A site that mixes exposed hydrophobic side chains with acidic and basic ones poses a double problem: a binder must cover the greasy patches while giving the charges it buries suitable partners. Here that site belongs to a DKNYY domain-containing protein from Stenotrophomonas, and the binder is an antibody Fv. All structures and binding outcomes below are computed, and none comes from an assay.

Target sequence: MKHCRRGDQLQGVPEDPLYAVDDGNVYCDGKPLPGVDRASWRLLGGYFSGDGSRVYHLERKLQRVDAATWRWLEGSWSRDATQLFTMHLVGKDAGVRALHGFE

Starting design: VH: EVKLQESGGGLVQPGGSLKLSCATSGFTEDIYIMYWVRQTPEKRLEWVAYILSDVDITYYPDTVKGRFTISRDNAKNTLYLQMSRLKSEDTAMYYCARSDGGIPLYYWGQGTTVTVSS VL: DIVLTQSPSSLSASLGDTITITCHASQNVRRGLSWYQQKPGNIPKLLIYKASSLQTGVPSRFSGSGSGTGFTLTISSLQPEDIATYYCQQDLPMSLTFGGGTKLEIK

In silico complex, binder last:
Amino acid sequence: MKHCRRGDQLQGVPEDPLYAVDDGNVYCDGKPLPGVDRASWRLLGGYFSGDGSRVYHLERKLQRVDAATWRWLEGSWSRDATQLFTMHLVGKDAGVRALHGFE
Amino acid sequence: EVKLQESGGGLVQPGGSLKLSCATSGFTEDIYIMYWVRQTPEKRLEWVAYILSDVDITYYPDTVKGRFTISRDNAKNTLYLQMSRLKSEDTAMYYCARSDGGIPLYYWGQGTTVTVSS
Amino acid sequence: DIVLTQSPSSLSASLGDTITITCHASQNVRRGLSWYQQKPGNIPKLLIYKASSLQTGVPSRFSGSGSGTGFTLTISSLQPEDIATYYCQQDLPMSLTFGGGTKLEIK
């Protein structure tokens, strides 16, 4: 583990500059990932990241996901053992959730 | 080397049908999205279909839903666009495209022209 | 559907200039915004993805910025090969939409 000088508490993530981290939190585009375990957090592909127990699409936690079987497919598409997830836009309340009523 | 090559374009009357093909080669990823994107004579770009390779989920904008069908044949490494009930508004250069590493429309073919005219 | 509005629709500039092109999204697309270059007679080519990430092989004089609903493509030190039409495109939701394009001419 490498410590930076005091002025470097918030650090960009080299693999994806949308993300930044400090000792206890992860941020996407300046917004914290709710409940994230900073120590185990990693990028998972596309706009996804996770900590082994939680999966995030950008700054939002996926609900009702089986994190142990979850995998990224492509873009905002992902799945777990029983569900297929994609991004829905409904005004200002867009979010990734299980596919329902789509082909 | 990654290659995408469209074929099957041509002149067709309104109400007609046409099936486009896109030959693919040189890809190494197992999961990807294939797209059909068209460019109108006014140079506007419009997405018209995609298919997610792993689960074969297809998706279309309302402008073509019910008239166009995207499909693929993995044994032939070929993507298709079946177009039916064609309208003059469907006149465009049709490109196939493919995602790479979470980036949509990363690879583009050369295009095939569809002209819907009486 | 998300509407992307590009400004300006056309632009004339001199070699060596710095220019900006804007793209406004009708809904928050966060950083799911890409920029494409289409030179005359050619197919579109990806320049920038995730609003600001430069595609491999693209000169560093191209840069992108913005998030949410407002995005900018900046081209510095304009070169003759930059004559093209530029398109923004959003990819965050299931649907994809493009801006109307900005035609760049060099006088």

The prefixes H: and L: mark the antibody's heavy and light chains, each numbered sequentially, and unprefixed residues belong to the target. Each candidate is made from the running best and compared with it, beginning with the starting design.

What does L:Arg31→Lys do in CDR-L1, where the arginine lies against Leu18 and forms a salt bridge with Asp29?

Prediction: The ranking is essentially unchanged, and the arginine stays. Lysine keeps the Leu18 contact but loses the salt bridge, which suggests that this exposed ion pair contributes little.

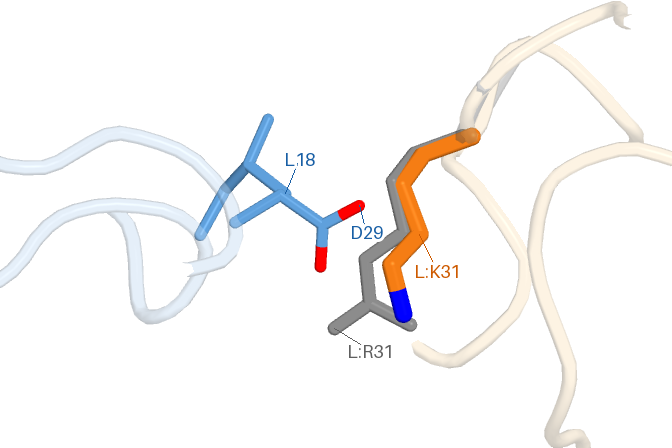
L:Arg31→Lys beside Leu18 and Asp29, with the old side chain gray, the new one orange and target residues blue. Only one of the repeated predictions is pictured each time, with dashes for its possible hydrogen bonds; some don't hold up in repeat predictions, and the text doesn't count them.

How do H:Ile103→Ser, L:Arg30→Leu and L:Gly32→Asn fare together? In CDR-H3, H:Ile103 grazes Glu74. In CDR-L1, L:Arg30 rests on Leu58 and pairs with Glu59, while L:Gly32 brushes Tyr47.

Prediction: The candidate ranks far lower, with no reliable binding pose. Leucine cannot pair with Glu59, but any of the three mutations could be responsible.

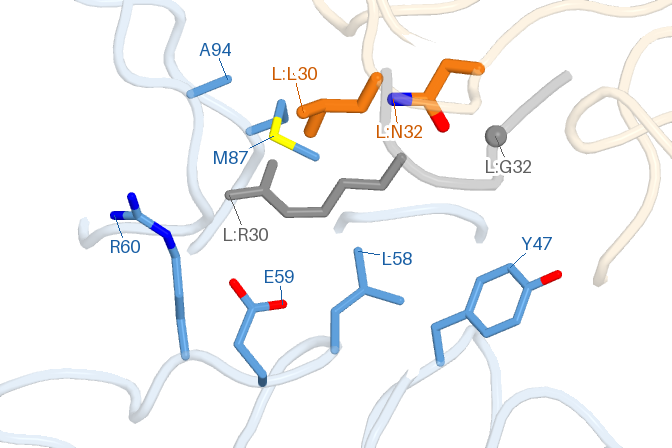
L:Arg30→Leu and L:Gly32→Asn, with Tyr47, Leu58 and Glu59.

What follows from L:Lys50→Asn in CDR-L2? The lysine forms a salt bridge with Asp16, hydrogen-bonds to the Gly46 backbone and leans on Tyr47.

Prediction: Predicted affinity decreases, and the model cannot place the binder with confidence. Asparagine probably lacks the reach and charge to take over these contacts.

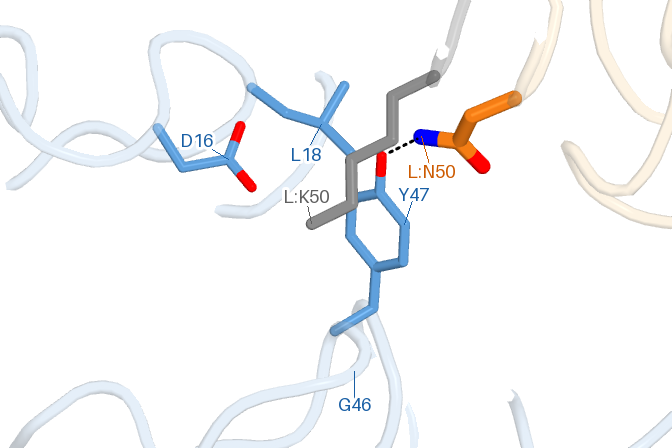
L:Lys50→Asn, with Asp16, Gly46 and Tyr47.

What happens with H:Leu52→Trp, H:Gly101→Asp and L:Gly32→Ala? H:Leu52 in CDR-H2 sits against Leu73 and Trp77. H:Gly101 in CDR-H3 skims Trp72 and Glu74, and L:Gly32 skims Tyr47.

Prediction: This combination underperforms in silico. The tryptophan adds Leu84 to its contacts, the alanine meets Tyr47 and the aspartate only grazes Trp72. However, H:Ile57 loses Trp77 and Leu84, so the large ring may displace a neighbor, although its effect is not isolated.

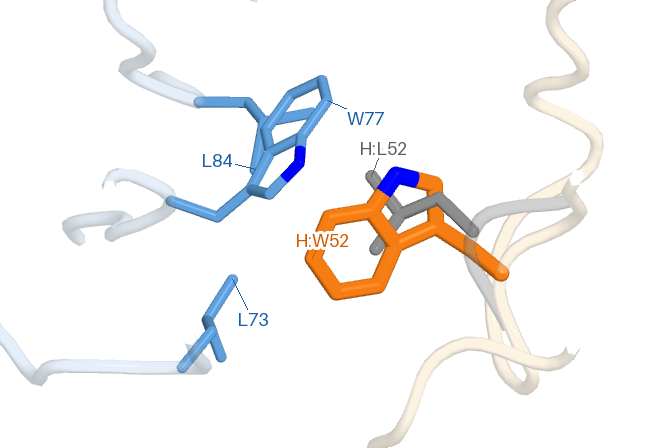
H:Leu52→Trp with Leu73, Trp77 and Leu84, the old binder overlaid on the new pose.

What comes of H:Ile33→Leu, L:Gly32→Lys and L:Asp91→Leu? H:Ile33 in CDR-H1 lies against Glu74, while L:Gly32 and the CDR-L3 residue L:Asp91 touch Tyr47 only lightly.

Prediction: Predicted affinity decreases sharply, and no dependable pose emerges. Crowding near Tyr47 is possible, but the mutations cannot be judged separately.

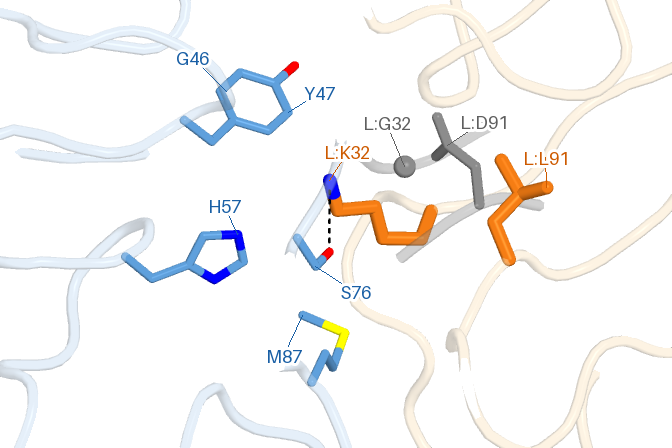
L:Gly32→Lys and L:Asp91→Leu, with Tyr47, His57 and Ser76.

How does L:Leu92→Arg affect CDR-L3, where the leucine contacts Met87 and hydrogen-bonds through its backbone to Ser76?

Prediction: It ranks much lower, without a trustworthy pose. Arginine has the same backbone groups, so the likelier cause is a long, charged side chain in a spot suited to a hydrophobic one.

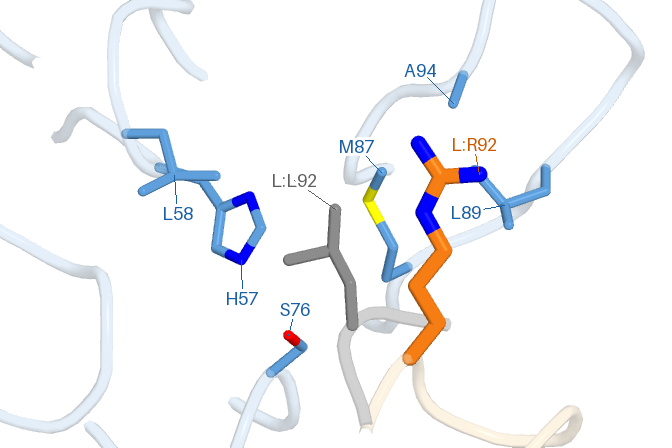
L:Leu92→Arg overlaid on the earlier design's pose, with Leu58, Ser76 and Met87.

What is the effect of H:Asp54→Glu in CDR-H2? The aspartate forms salt bridges with Arg71 and Arg79 and touches Leu73.

Prediction: The candidate outperforms the starting design in silico and becomes the running best. Glutamate keeps the same partners, and its extra methylene may let the carboxylate meet the arginines more comfortably. Elsewhere, L:Arg30 gains contact with Arg60 and L:Met94 loses Thr86.

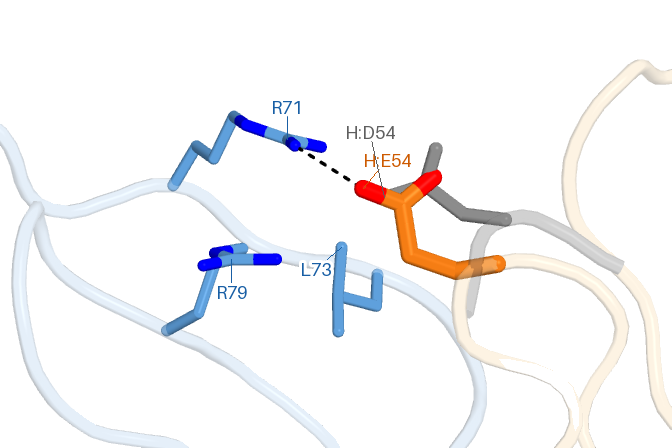
H:Asp54→Glu, with Arg71, Leu73 and Arg79.

Where does H:Leu52→Pro lead, given that the leucine now rests on Trp77?

Prediction: Far lower in the ranking, with the pose left uncertain. Proline covers less surface and constrains the backbone, so it may both uncover Trp77 and distort CDR-H2.

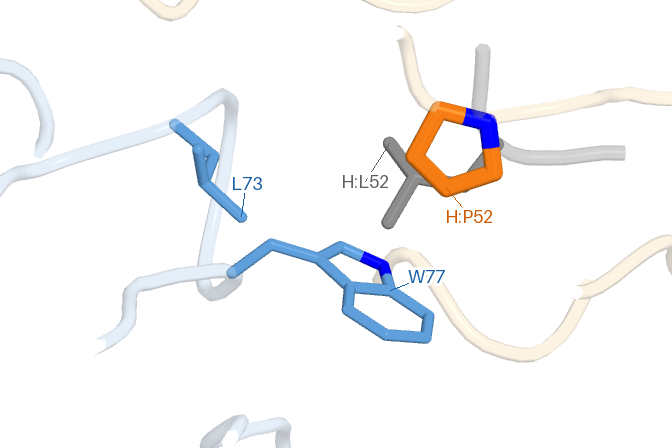
H:Leu52→Pro, with Leu73 and Trp77.

What does H:Gly102→Lys do to CDR-H3, where the glycine backbone hydrogen-bonds to Glu74?

Prediction: Predicted affinity decreases. The lysine merely brushes Trp72, and the bond to Glu74 disappears, as does the one between H:Tyr50 and Trp77. Some packing is gained elsewhere and some lost. A long side chain probably disturbs the loop's fit, even with an acid nearby.

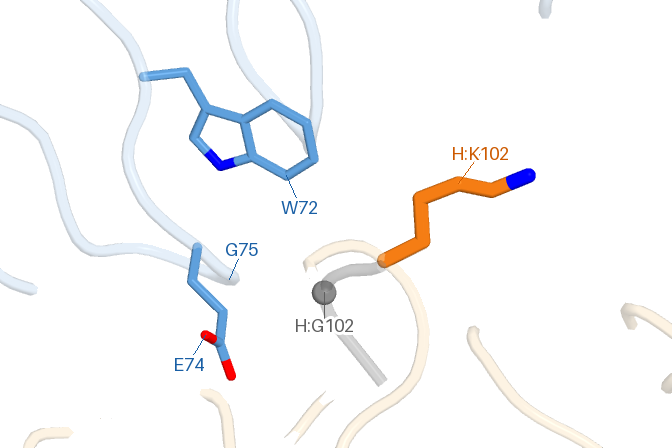
H:Gly102→Lys, with Trp72, Glu74 and Gly75.

How do H:Ile33→Ser, H:Gly101→Lys and L:Pro93→Ser perform as a set? H:Ile33 contacts Glu74, H:Gly101 grazes Trp72 and Glu74, and L:Pro93 in CDR-L3 lies against Trp77 and Met87.

Prediction: They rank about level with the running best and are not kept. The pose shifts: H:Ser33 hydrogen-bonds to Glu74, H:Lys101 finds no lasting partner and L:Ser93 skims His88 and Val90. L:Asn28 gains a hydrogen bond to Asp29, while H:Glu54 loses its salt bridge with Arg71. Gains and losses seem to cancel.

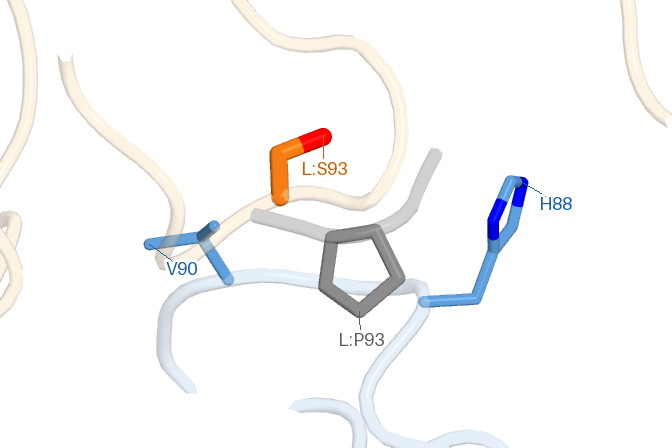
L:Pro93→Ser with His88 and Val90, the old binder overlaid on the new pose.

What happens with L:Arg30→Thr? The arginine pairs with Glu59 and lies along Leu58, Arg60 and Ala94, with its charge close to the like charge of Arg60.

Prediction: The candidate underperforms in silico. Threonine makes only glancing contact with Leu58, Met87 and Ala94. Any relief from repulsion apparently fails to repay the lost packing and salt bridge.

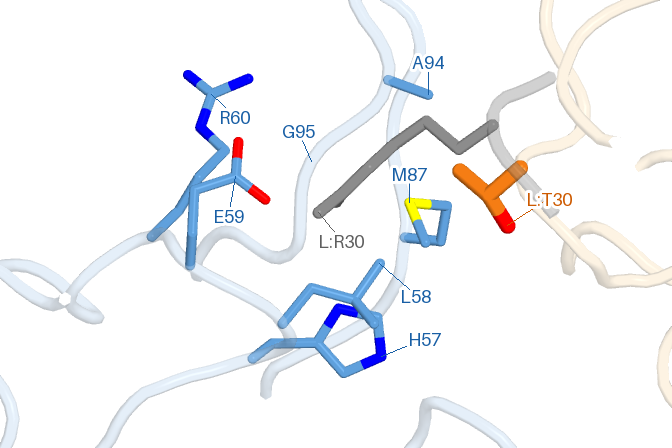
L:Arg30→Thr, with Leu58, Glu59, Arg60 and Ala94.

And what happens with L:Arg30→Tyr, replacing that same arginine beside Leu58, Glu59 and Arg60?

Prediction: Predicted affinity increases, making this the running best. Tyrosine lies against Leu18, Asp29, Leu58 and Glu59, and hydrogen-bonds to Glu59. It seems to supply the bulk and reach that threonine lacks, without a positive charge near Arg60. L:Asn28 gains a hydrogen bond to Asp29, L:Arg31 reaches Pro17, and L:Leu92 gains contact with Tyr47 as L:Lys50 loses it.

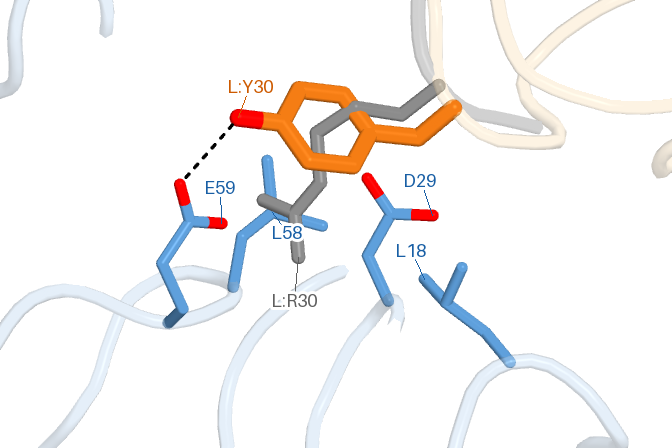
L:Arg30→Tyr with Leu18, Asp29, Leu58 and Glu59, the old binder overlaid on the new pose.

What follows from L:Met94→Pro in CDR-L3, where the methionine stretches across Trp77, Thr86 and His88?

Prediction: This candidate ranks lower. Proline manages only a faint contact with Met87, and is probably too short and rigid to cover the same patch.

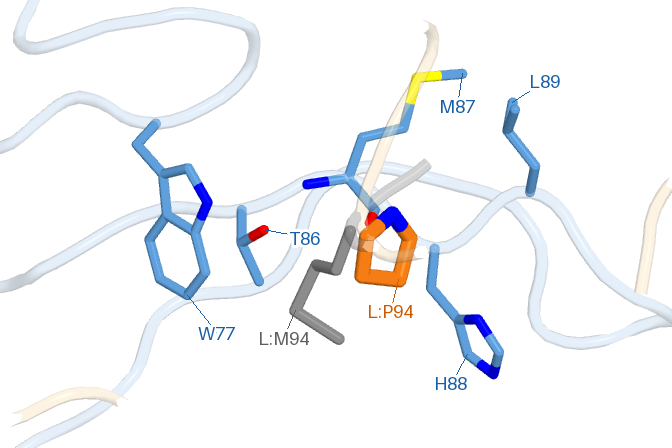
L:Met94→Pro, with Trp77, Thr86, Met87 and His88.

How do L:Gln27→Lys, L:Asp91→Tyr and L:Leu92→His fare? L:Gln27 in CDR-L1 brushes Leu89, and L:Asp91 now hydrogen-bonds to Tyr47. L:Leu92 contacts Tyr47 and Met87, with its backbone bonded to Ser76.

Prediction: They underperform by a wide margin in silico. The lysine still brushes Leu89, the tyrosine has no stable contact, and the histidine lies against Met87, His88 and Leu89. The hydrogen bonds to Tyr47 and Ser76 vanish, L:Asn28 releases Asp29, and L:Tyr30 loses packing on Leu18 and Glu59. The light chain appears to sit less well, though no single mutation can be blamed.

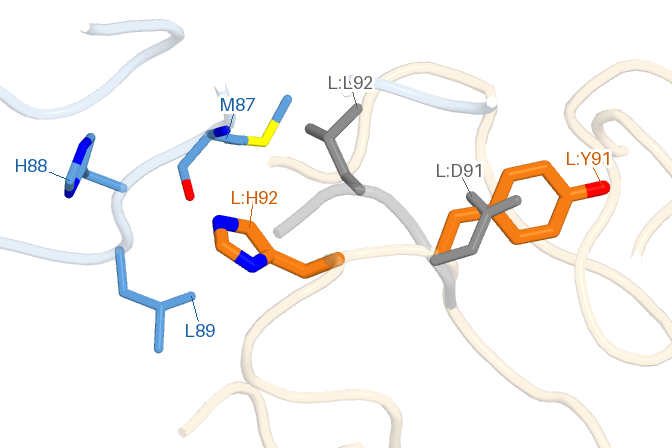
L:Leu92→His and L:Asp91→Tyr with Met87, His88 and Leu89, the old binder overlaid on the new pose.

What comes of H:Ile33→Pro, H:Leu105→Phe and L:Pro93→Ser? H:Ile33 rests on Glu74, H:Leu105 in CDR-H3 has no persistent target contact, and L:Pro93 now touches Leu89.

Prediction: The candidate ranks higher and becomes the running best, carrying all three mutations. H:Pro33 and L:Ser93 keep their predecessors' partners, and H:Phe105 stays off the target. Glu74 gains a hydrogen bond from H:Tyr35 while losing its bond to H:Gly102 and its packing with H:Ser99. H:Val55 meets Arg79, and H:Ile31 leaves Leu73. The loops may settle better around Glu74, but the credit belongs to the set.

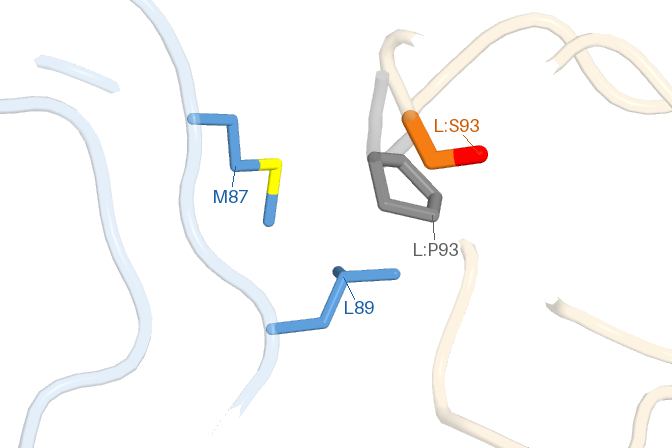
L:Pro93→Ser, with Met87 and Leu89.

What is the effect of H:Tyr106→Ala, at a CDR-H3 position with no lasting target contact?

Prediction: Predicted affinity holds about steady, and the tyrosine is retained. Alanine also stays clear of the target, so the ring seems to matter little to this interface.

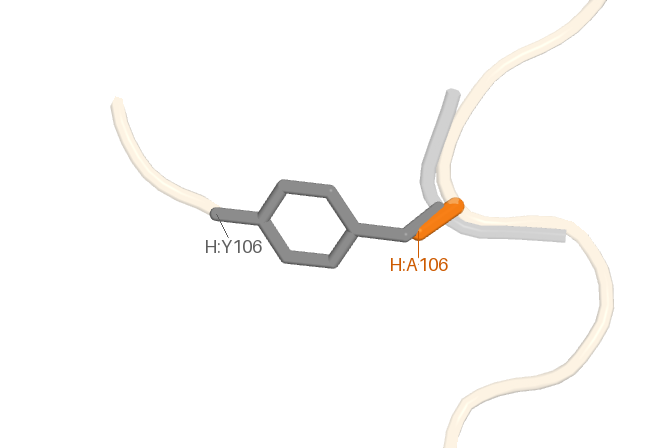
H:Tyr106→Ala, with no target residue close enough to draw.

What does L:Val29→Ile do in CDR-L1, where the valine makes no regular contact with the target?

Prediction: The two designs rank about equally, and the valine stays. Isoleucine gains no contact, and the loop presumably absorbs the extra carbon.

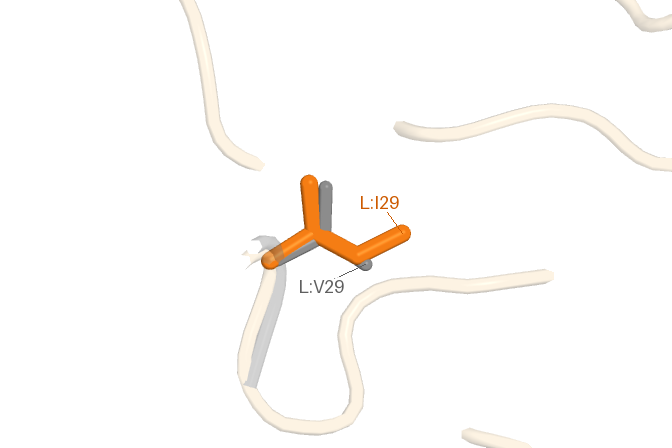
L:Val29→Ile, with no target residue near enough to show.

How does L:Asp91→Gln affect the position that hydrogen-bonds to Tyr47?

Prediction: Predicted affinity decreases, so the aspartate remains. Glutamine only skims Tyr47 and Gly75, and the hydrogen bond is lost. A short carboxylate probably suits the tyrosine hydroxyl better than a longer, neutral amide does.

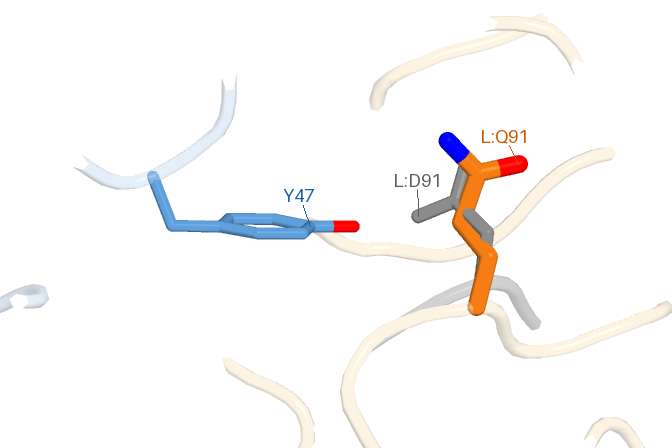
L:Asp91→Gln beside Tyr47.

The overall best design carries H:Ile33→Pro, H:Asp54→Glu, H:Leu105→Phe, L:Arg30→Tyr and L:Pro93→Ser. It ranks far higher than the start, and its interface is modelled with confidence.

Final design: VH: EVKLQESGGGLVQPGGSLKLSCATSGFTEDIYPMYWVRQTPEKRLEWVAYILSEVDITYYPDTVKGRFTISRDNAKNTLYLQMSRLKSEDTAMYYCARSDGGIPFYYWGQGTTVTVSS VL: DIVLTQSPSSLSASLGDTITITCHASQNVYRGLSWYQQKPGNIPKLLIYKASSLQTGVPSRFSGSGSGTGFTLTISSLQPEDIATYYCQQDLSMSLTFGGGTKLEIK

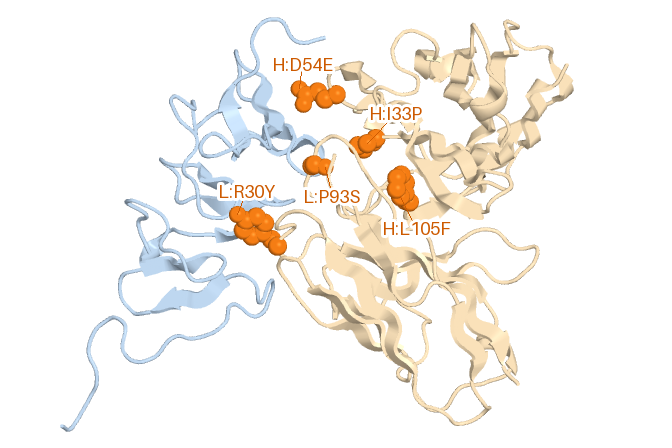
The final complex, with the target pale blue, the binder pale orange and side chains that differ from the start as orange spheres.

On the heavy chain, the predictions favor an acid at H:54, preferably glutamate, facing Arg71 and Arg79. Trp77 is covered by H:Tyr50, H:Leu52 and H:Ile57, together with L:Met94 from the light chain. Glu74 takes hydrogen bonds from the hydroxyl-bearing H:Tyr35 and H:Ser99, with H:Pro33 against it, although that proline is supported only in combination with H:Phe105 and L:Ser93.

On the light chain, they favor a large side chain at L:30 that both covers Leu58 and bonds to Glu59, with tyrosine the best of those tried. They also favor aspartate at L:91 for Tyr47, a hydrophobic leucine at L:92 against Tyr47 and Met87, and a long, flexible methionine at L:94. Lysine is preferred to asparagine at L:50, though that comparison comes from the starting design and the lysine is not among the final contacts.

The predictions disfavor proline at H:52 or L:94, arginine at L:92, lysine at H:102, threonine at L:30 and glutamine at L:91. Every candidate that enlarges L:Gly32 also ranks lower, but always alongside other mutations, so that warning is less certain.